Client: What is the target?

Consultant: It is a HicA family toxin from a type II toxin-antitoxin system of an Anaerolineales bacterium, possibly just one domain. The site spans strands, neighbouring loops and a helical surface. Every structure and outcome here is computed rather than measured.

Client: The target sequence is: MTQQEKLRRRLEQTPKTIRFEDIDRLLKAHGFQVRQPRSGSSHHFYKRGRIAVSVPRRRPYVLPIYVKLVLEAIDRAEKEANDD

The starting nanobody is: DVQLVESGGGLVNPGGSLRLSCAASGRDSSRYTTGWFRQAPGKEREFVVAISKDGITHDAVSLEGRFTISRDNAKNTVYLQINSLRPEDTAVYYCASVYLVGSGGPFDEELYAYWGQGTLVTVSS

Co-folded model of the target and the binder:
């Protein structure tokens, strides 16, 4: 199992223990490019092709809802890349 | 693939109103975040207003609420209502769209994947 696959599995299985840095690493491994947040925003934007996802930075862990949104964004981006 | 076509630009008097349209083809625009940007002569393109796929709107504070965005899902069209037009509103207006996962603020033009060709609004001095 690759490091990328292990990281994704952690997001799926233990979403309550996922740090922002884990999300950042997984999104980048899937080809997303990060944009720095605007002044006053806690959200970081990640973009790949037609797909963008907004993830707030939170310590120590990201809320599980955003872990699920990140997985959705990755799946959508991979599906659109294959459909093209 | 989504194609966006703006319409409704033209010459208007100060204090007037104008409604711009952004018709989408290809994919259902209600699944996308749609934003309006504008570029005045000699200036950088700037954010005006956006509507997310869940209907939440975001507007630029500096525009004092004069710009209202709405969506007509039956026509696959997004509208920009501009009220109390001023000469400084003269610009080319662009619509743009992106599939934004989550509900963060859609202010950065680099987030957007699809862009229309623009429609010119001229407010007489």
């Amino acid at each position: 199992m690759t490091q990328q696959e292990k990281l994704r599995r952690r997001l799926e299985q233990t979403p309550k223990t996922i740090r922002f840095e884990d999300i950042d690493r997984l999104l980048k491994a899937h080809g997303f490019q990060v944009r720095q947040p605007r002044s006053g925003s806690s959200h970081h934007f990640y973009k790949r092709g037609r797909i963008a996802v907004s993830v707030p930075r939170r310590r120590p862990y990201v809320l599980p809802i955003y872990v699920k949104l990140v997985l959705e964004a990755i799946d959508r981006a991979e599906k659109e890349a294959n459909d093209d | 693939d989504v194609q966006l076509v703006e319409s409704g630009g033209g010459l208007v008097n100060p204090g007037g109103s104008l409604r711009l349209s952004c018709a989408a083809s290809g994919r259902d625009s209600s699944r996308y975040t749609t934003g309006w940007f504008r570029q005045a002569p000699g200036k950088e393109r700037e954010f005006v207003v956006a509507i997310s796929k869940d209907g939440i709107t975001h507007d630029a504070v500096s525009l004092e609420g004069r710009f209202t965005i709405s969506r007509d899902n039956a026509k696959n069209t997004v509208y920009l209502q501009i009220n109390s037009l001023r000469p400084e509103d003269t610009a080319v207006y662009y619509c743009a769209s992106v599939y934004l996962v989550g509900s963060g603020g859609p202010f950065d033009e680099e987030l957007y994947a699809y862009w229309g060709q623009g429609t010119l609004v001229t407010v007489s001095s």

Consultant: Numbering runs sequentially along each chain, without an antibody scheme. Each trial is compared with the parent, the best design so far.

Client: What does Y99S do in the binder's CDR3?

Consultant: The starting design cannot be placed reliably on the target, so Y99 has no contacts to name. The variant scores below the parent. Its placement is uncertain too, leaving no structural explanation.

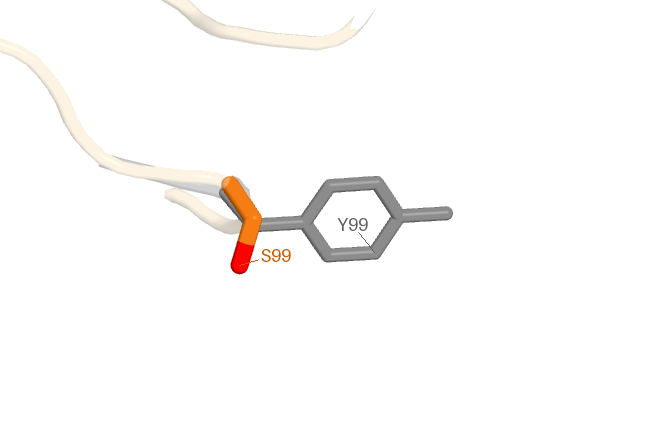
Y99S, with the old binder laid onto the new pose and no target residue near enough to draw; close-ups show old side chains gray, new ones orange and target residues blue. These views use one predicted model apiece and draw its polar contacts as dashes; only those that persist from model to model count as bonds in the text.

Client: And Y112N, further along CDR3?

Consultant: Y112 likewise has no dependable contacts. This substitution is expected to hurt. The complex stays unresolved, so the cause is unclear, and the starting design remains the parent.

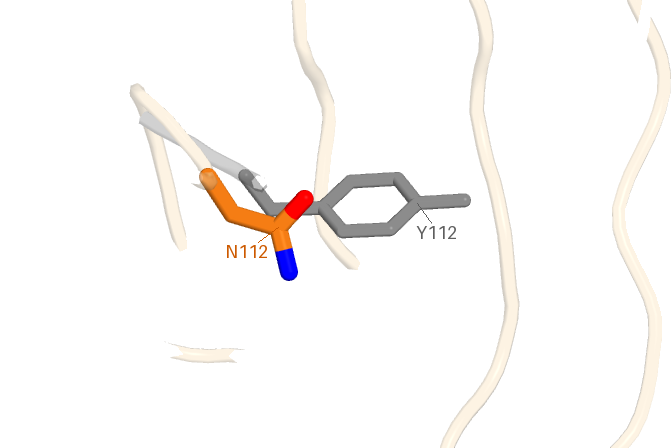
Y112N, with the old binder laid onto the new pose and no target residue within drawing range.

Client: What about V101L, also in CDR3?

Consultant: The valine's partners are equally unknown. Leucine scores far above it, and this variant becomes the parent. A definite pose emerges: L101 forms backbone-to-backbone hydrogen bonds with target A52 and S54, while its side chain rests against V53, E72 and A73. The longer side chain probably reaches from the target's strand to its helix, anchoring the loop.

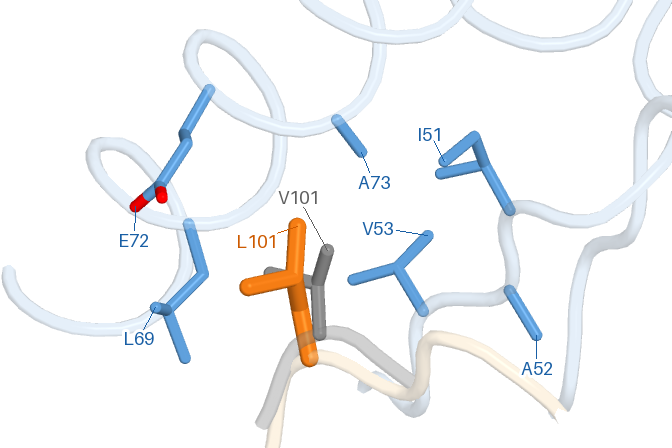
V101L with target I51, A52, V53, L69, E72 and A73.

Client: How does Y32R in CDR1 fare?

Consultant: Y32 lies against target R50 and hydrogen-bonds to it. Replacing it is expected to hurt. R32 finds no lasting partner, and binder S103 loses its backbone hydrogen bond to target S54. A positive charge is plausibly a poor neighbour for R50, whereas an aromatic ring can lie comfortably against an arginine.

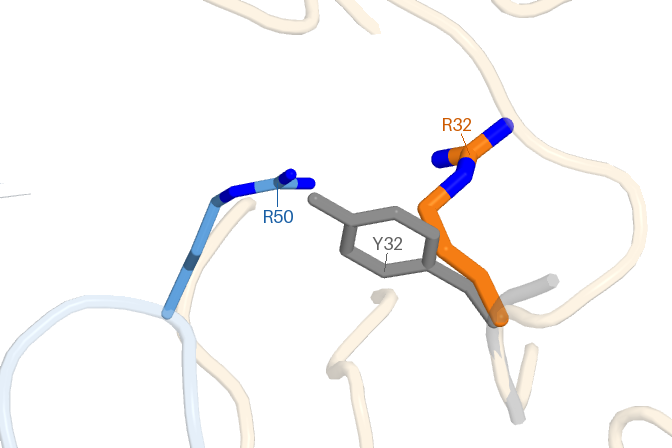
Y32R beside target R50.

Client: What happens with Y114W in CDR3?

Consultant: Y114 also leans on target R50. The variant scores about level with the parent, which stays. Tryptophan keeps that contact, although binder Y32 loses its hold on R50. Either ring seems acceptable here, with no net benefit from the larger one.

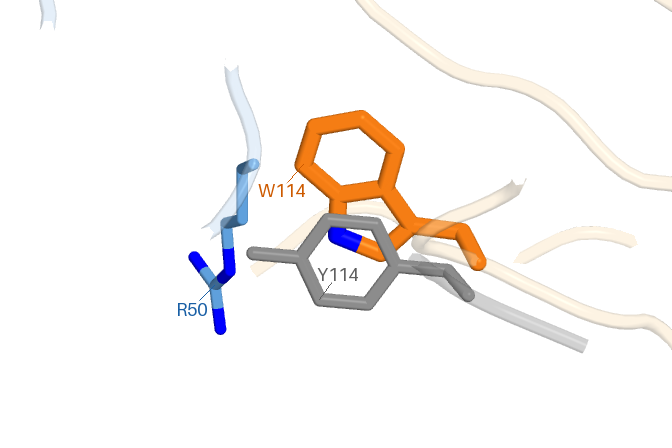
Y114W beside target R50.

Client: And G104L in CDR3?

Consultant: The glycine's backbone hydrogen-bonds to target S54. Leucine is expected to hurt badly. It touches target F45 and S54, but binder L100 loses target F45 and V53, and binder S103 loses its bond to target Y66. New contacts elsewhere, including binder Y32 with target E80, suggest a shifted pose. The loop may need glycine's small size or backbone freedom.

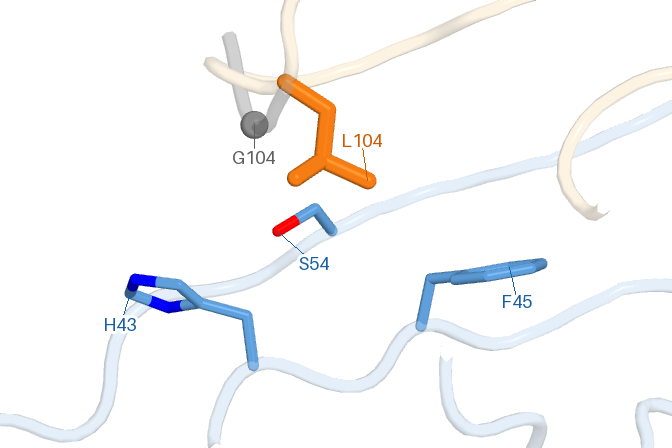
G104L with target H43, F45 and S54.

Client: What does L111D do in the same loop?

Consultant: L111 sits against target R35 and F45. The variant scores far below the parent. Aspartate forms a salt bridge with R35 and still touches F45, but binder Y32 and Y99 lose their hydrogen bonds to target R50. The charge pair apparently cannot make up for removing a hydrophobic side chain from beside the aromatic ring.

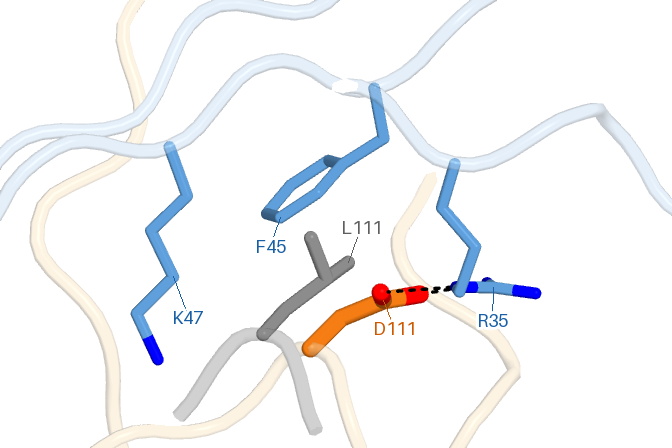
L111D with target R35, F45 and K47.

Client: How about G104D?

Consultant: The parent still has glycine there, bonded through its backbone to target S54. Aspartate is expected to hurt severely. It touches target H43, while binder L100 again loses target F45 and V53, and binder S103 loses target S54. Since charged and hydrophobic replacements disturb the same packing, the trouble is probably room or backbone shape.

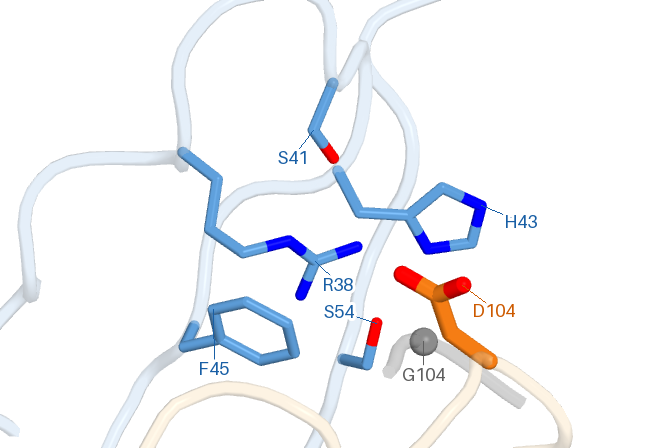
G104D with target R38, S41, H43, F45 and S54.

Client: What comes of E110R in CDR3?

Consultant: E110 rests on target R35 and forms a salt bridge with it. Reversing the charge scores below the parent. R110 hydrogen-bonds to the backbone of target Q36 but lies near the positive R38. The binder also loses the D108 salt bridge to R35 and the S103 bond to S54. In this parent, giving up both charge pairs likely costs more than the new bond returns.

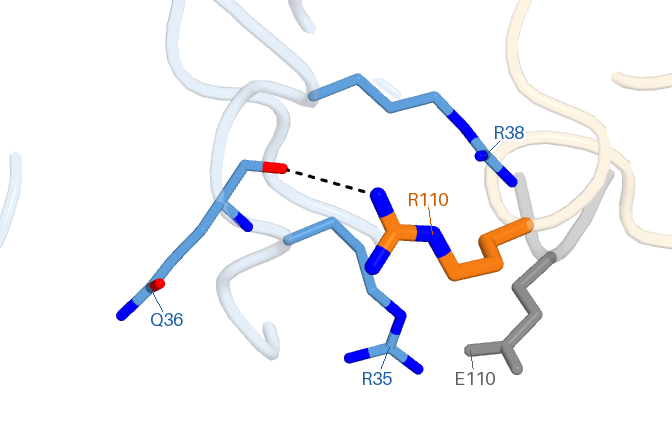
E110R with target R35, Q36 and R38.

Client: And V98W, near the beginning of CDR3?

Consultant: V98 only grazes target R50 and A52. Tryptophan is expected to hurt greatly, and the binder can no longer be positioned with confidence. The bulky ring may crowd the place where CDR3 meets the target's strand. Light contact need not mean spare room.

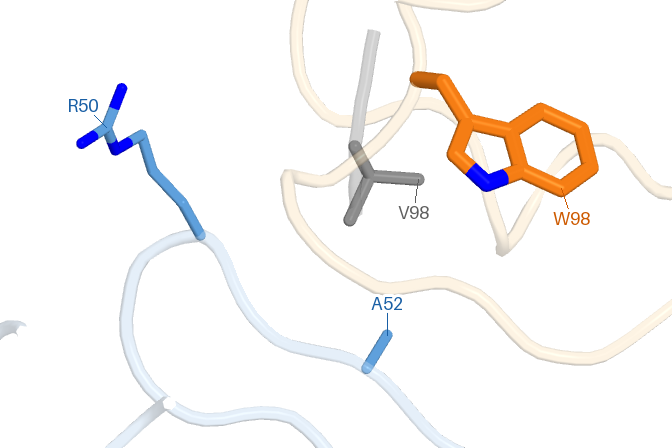
V98W with target R50 and A52.

Client: What about D108N in CDR3?

Consultant: D108 makes a salt bridge with target R35. The neutral amide scores above the parent and is carried forward alongside V101L. N108 hydrogen-bonds to the backbone of R35 and touches target P37. Binder F107 gains target P37, binder L111 gains target A52, and framework E44 forms a salt bridge with target R38.

In exchange, binder E110 loses its salt bridge to R35, L100 loses target F45, and S103 loses target Y66. Asparagine can donate a side-chain hydrogen bond where aspartate cannot, which may seat the loop more snugly.

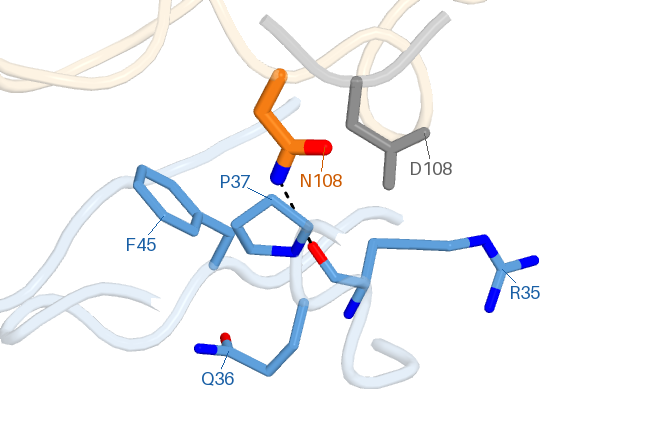
D108N with target R35, Q36, P37 and F45.

Client: How does L101N fare?

Consultant: L101 pairs with the backbone of target A52 and S54 and contacts V53, E72 and A73. Asparagine falls far below the parent's score, with no dependable pose. It could in principle make the same backbone bonds, so those probably rely on a hydrophobic side chain holding the loop in place.

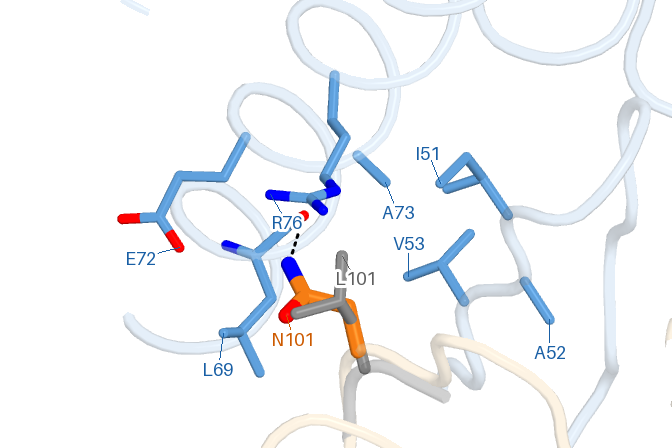
L101N with target I51, A52, V53, L69, E72, A73 and R76.

Client: What does E110R do in the parent carrying N108?

Consultant: Here E110 touches target R35 without a salt bridge. This time the substitution is expected to help, and the variant becomes the parent. R110 lies along R35 and hydrogen-bonds to it through its own backbone, while binder Y112 loses a backbone bond to target K47. The likely difference is that both salt bridges to R35 are already gone, so arginine adds a bond at little cost. One substitution can go either way depending on its neighbours.

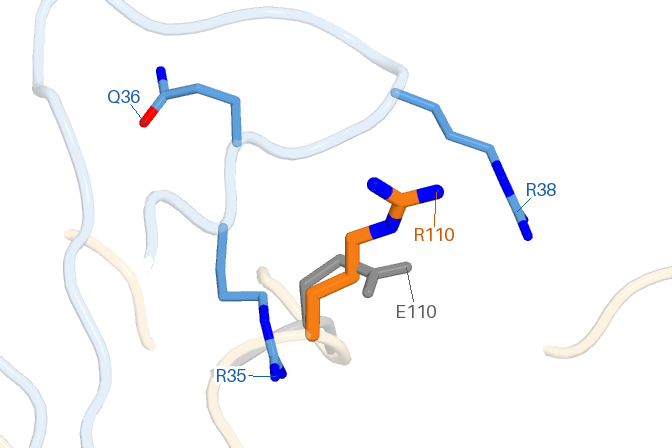
E110R in the N108 parent, with target R35, Q36 and R38.

Client: And G104I?

Consultant: In this parent, G104 just brushes target F45 and S54. Isoleucine scores far below it and leaves the placement uncertain. As with leucine and aspartate, the inference is that this part of the loop has little tolerance for a sizeable side chain.

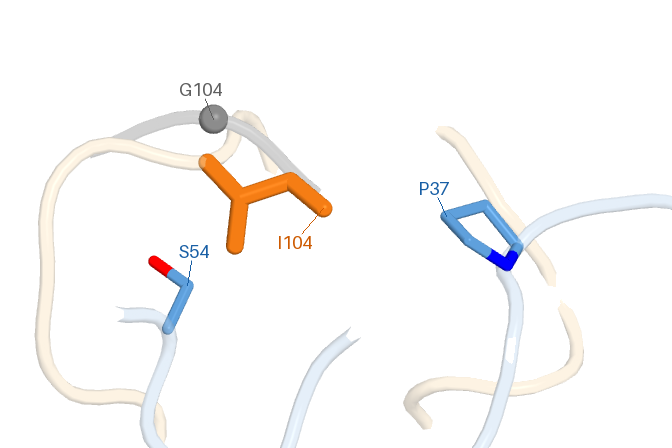
G104I with target P37 and S54.

Client: What happens with L101T?

Consultant: L101 keeps its backbone bonds to target A52 and S54, and touches V53, L69, E72 and A73. Threonine is expected to hurt a great deal, and no reliable pose remains. It is short and branches near the backbone, like the original valine. Taken with asparagine, this suggests the position needs both reach and hydrophobicity.

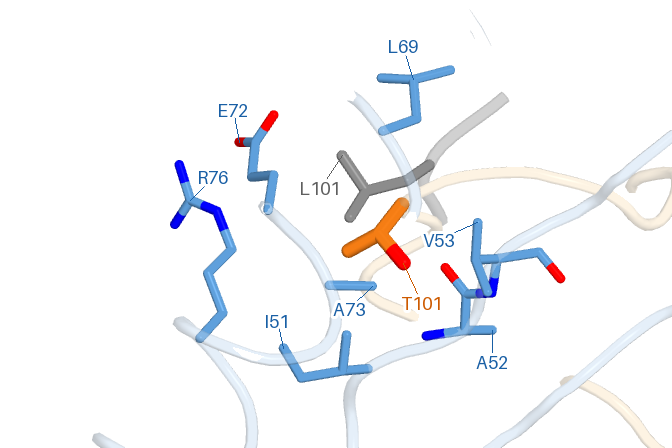
L101T, with the variant laid onto the earlier design's pose, among target I51, A52, V53, L69, E72, A73 and R76.

Client: What about N108W?

Consultant: N108 hydrogen-bonds to the backbone of target R35 and touches P37. The variant scores far below the parent. Tryptophan spreads over target R35, Q36 and P37, but without that bond. Binder E44 loses its salt bridge to target R38, L100 loses target V53, and S103 loses its backbone bond to target H43. The large ring probably displaces the loop.

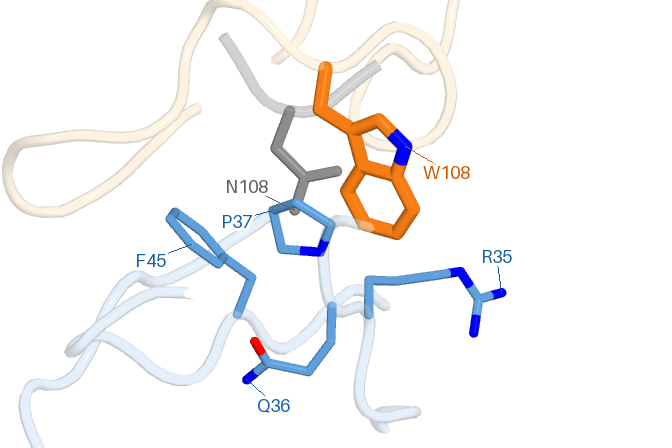
N108W with target R35, Q36, P37 and F45.

Client: Which design is best overall?

Consultant: V101L/D108N/E110R, which scores far above the start and has a confidently predicted interface. Its sequence is: DVQLVESGGGLVNPGGSLRLSCAASGRDSSRYTTGWFRQAPGKEREFVVAISKDGITHDAVSLEGRFTISRDNAKNTVYLQINSLRPEDTAVYYCASVYLLGSGGPFNERLYAYWGQGTLVTVSS

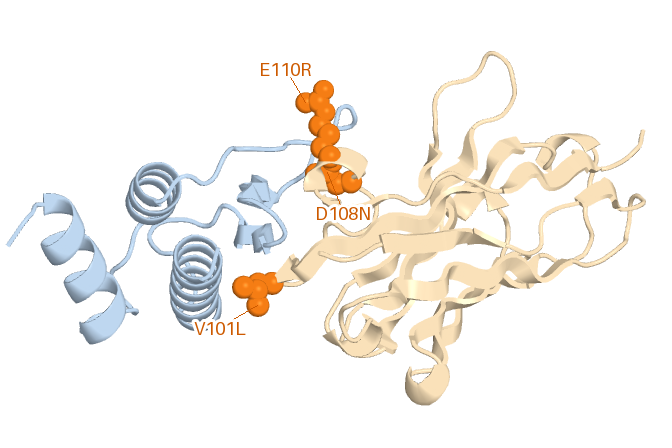
The final complex, with the target pale blue, the binder pale orange and side chains that differ from the start as orange spheres.

Client: So what does this target want from a binder?

Consultant: The predictions favor a CDR3 that runs along the target's strand, with binder Y99 and L101 pairing backbone to backbone with target R50, A52 and S54. Position 101 needs leucine's hydrophobic reach toward target V53 and the helix at L69, E72 and A73. Binder L100, F107 and L111 cover target V53, A52, F45 and P37, while binder S103 hydrogen-bonds to target H43, S54 and Y66.

Around target R50, the predictions favor tyrosine at binder position 32 and either tyrosine or tryptophan at 114. At the target's R35 loop, they favor asparagine at 108, with arginine at 110 once that asparagine is present.

They argue against replacing binder G104, adding tryptophan at 98 or 108, putting short or polar residues at 101, and placing arginine at 32 or aspartate at 111. Although this site is rich in arginine, close packing and backbone hydrogen bonds appear to count for more than simply offering it negative charge.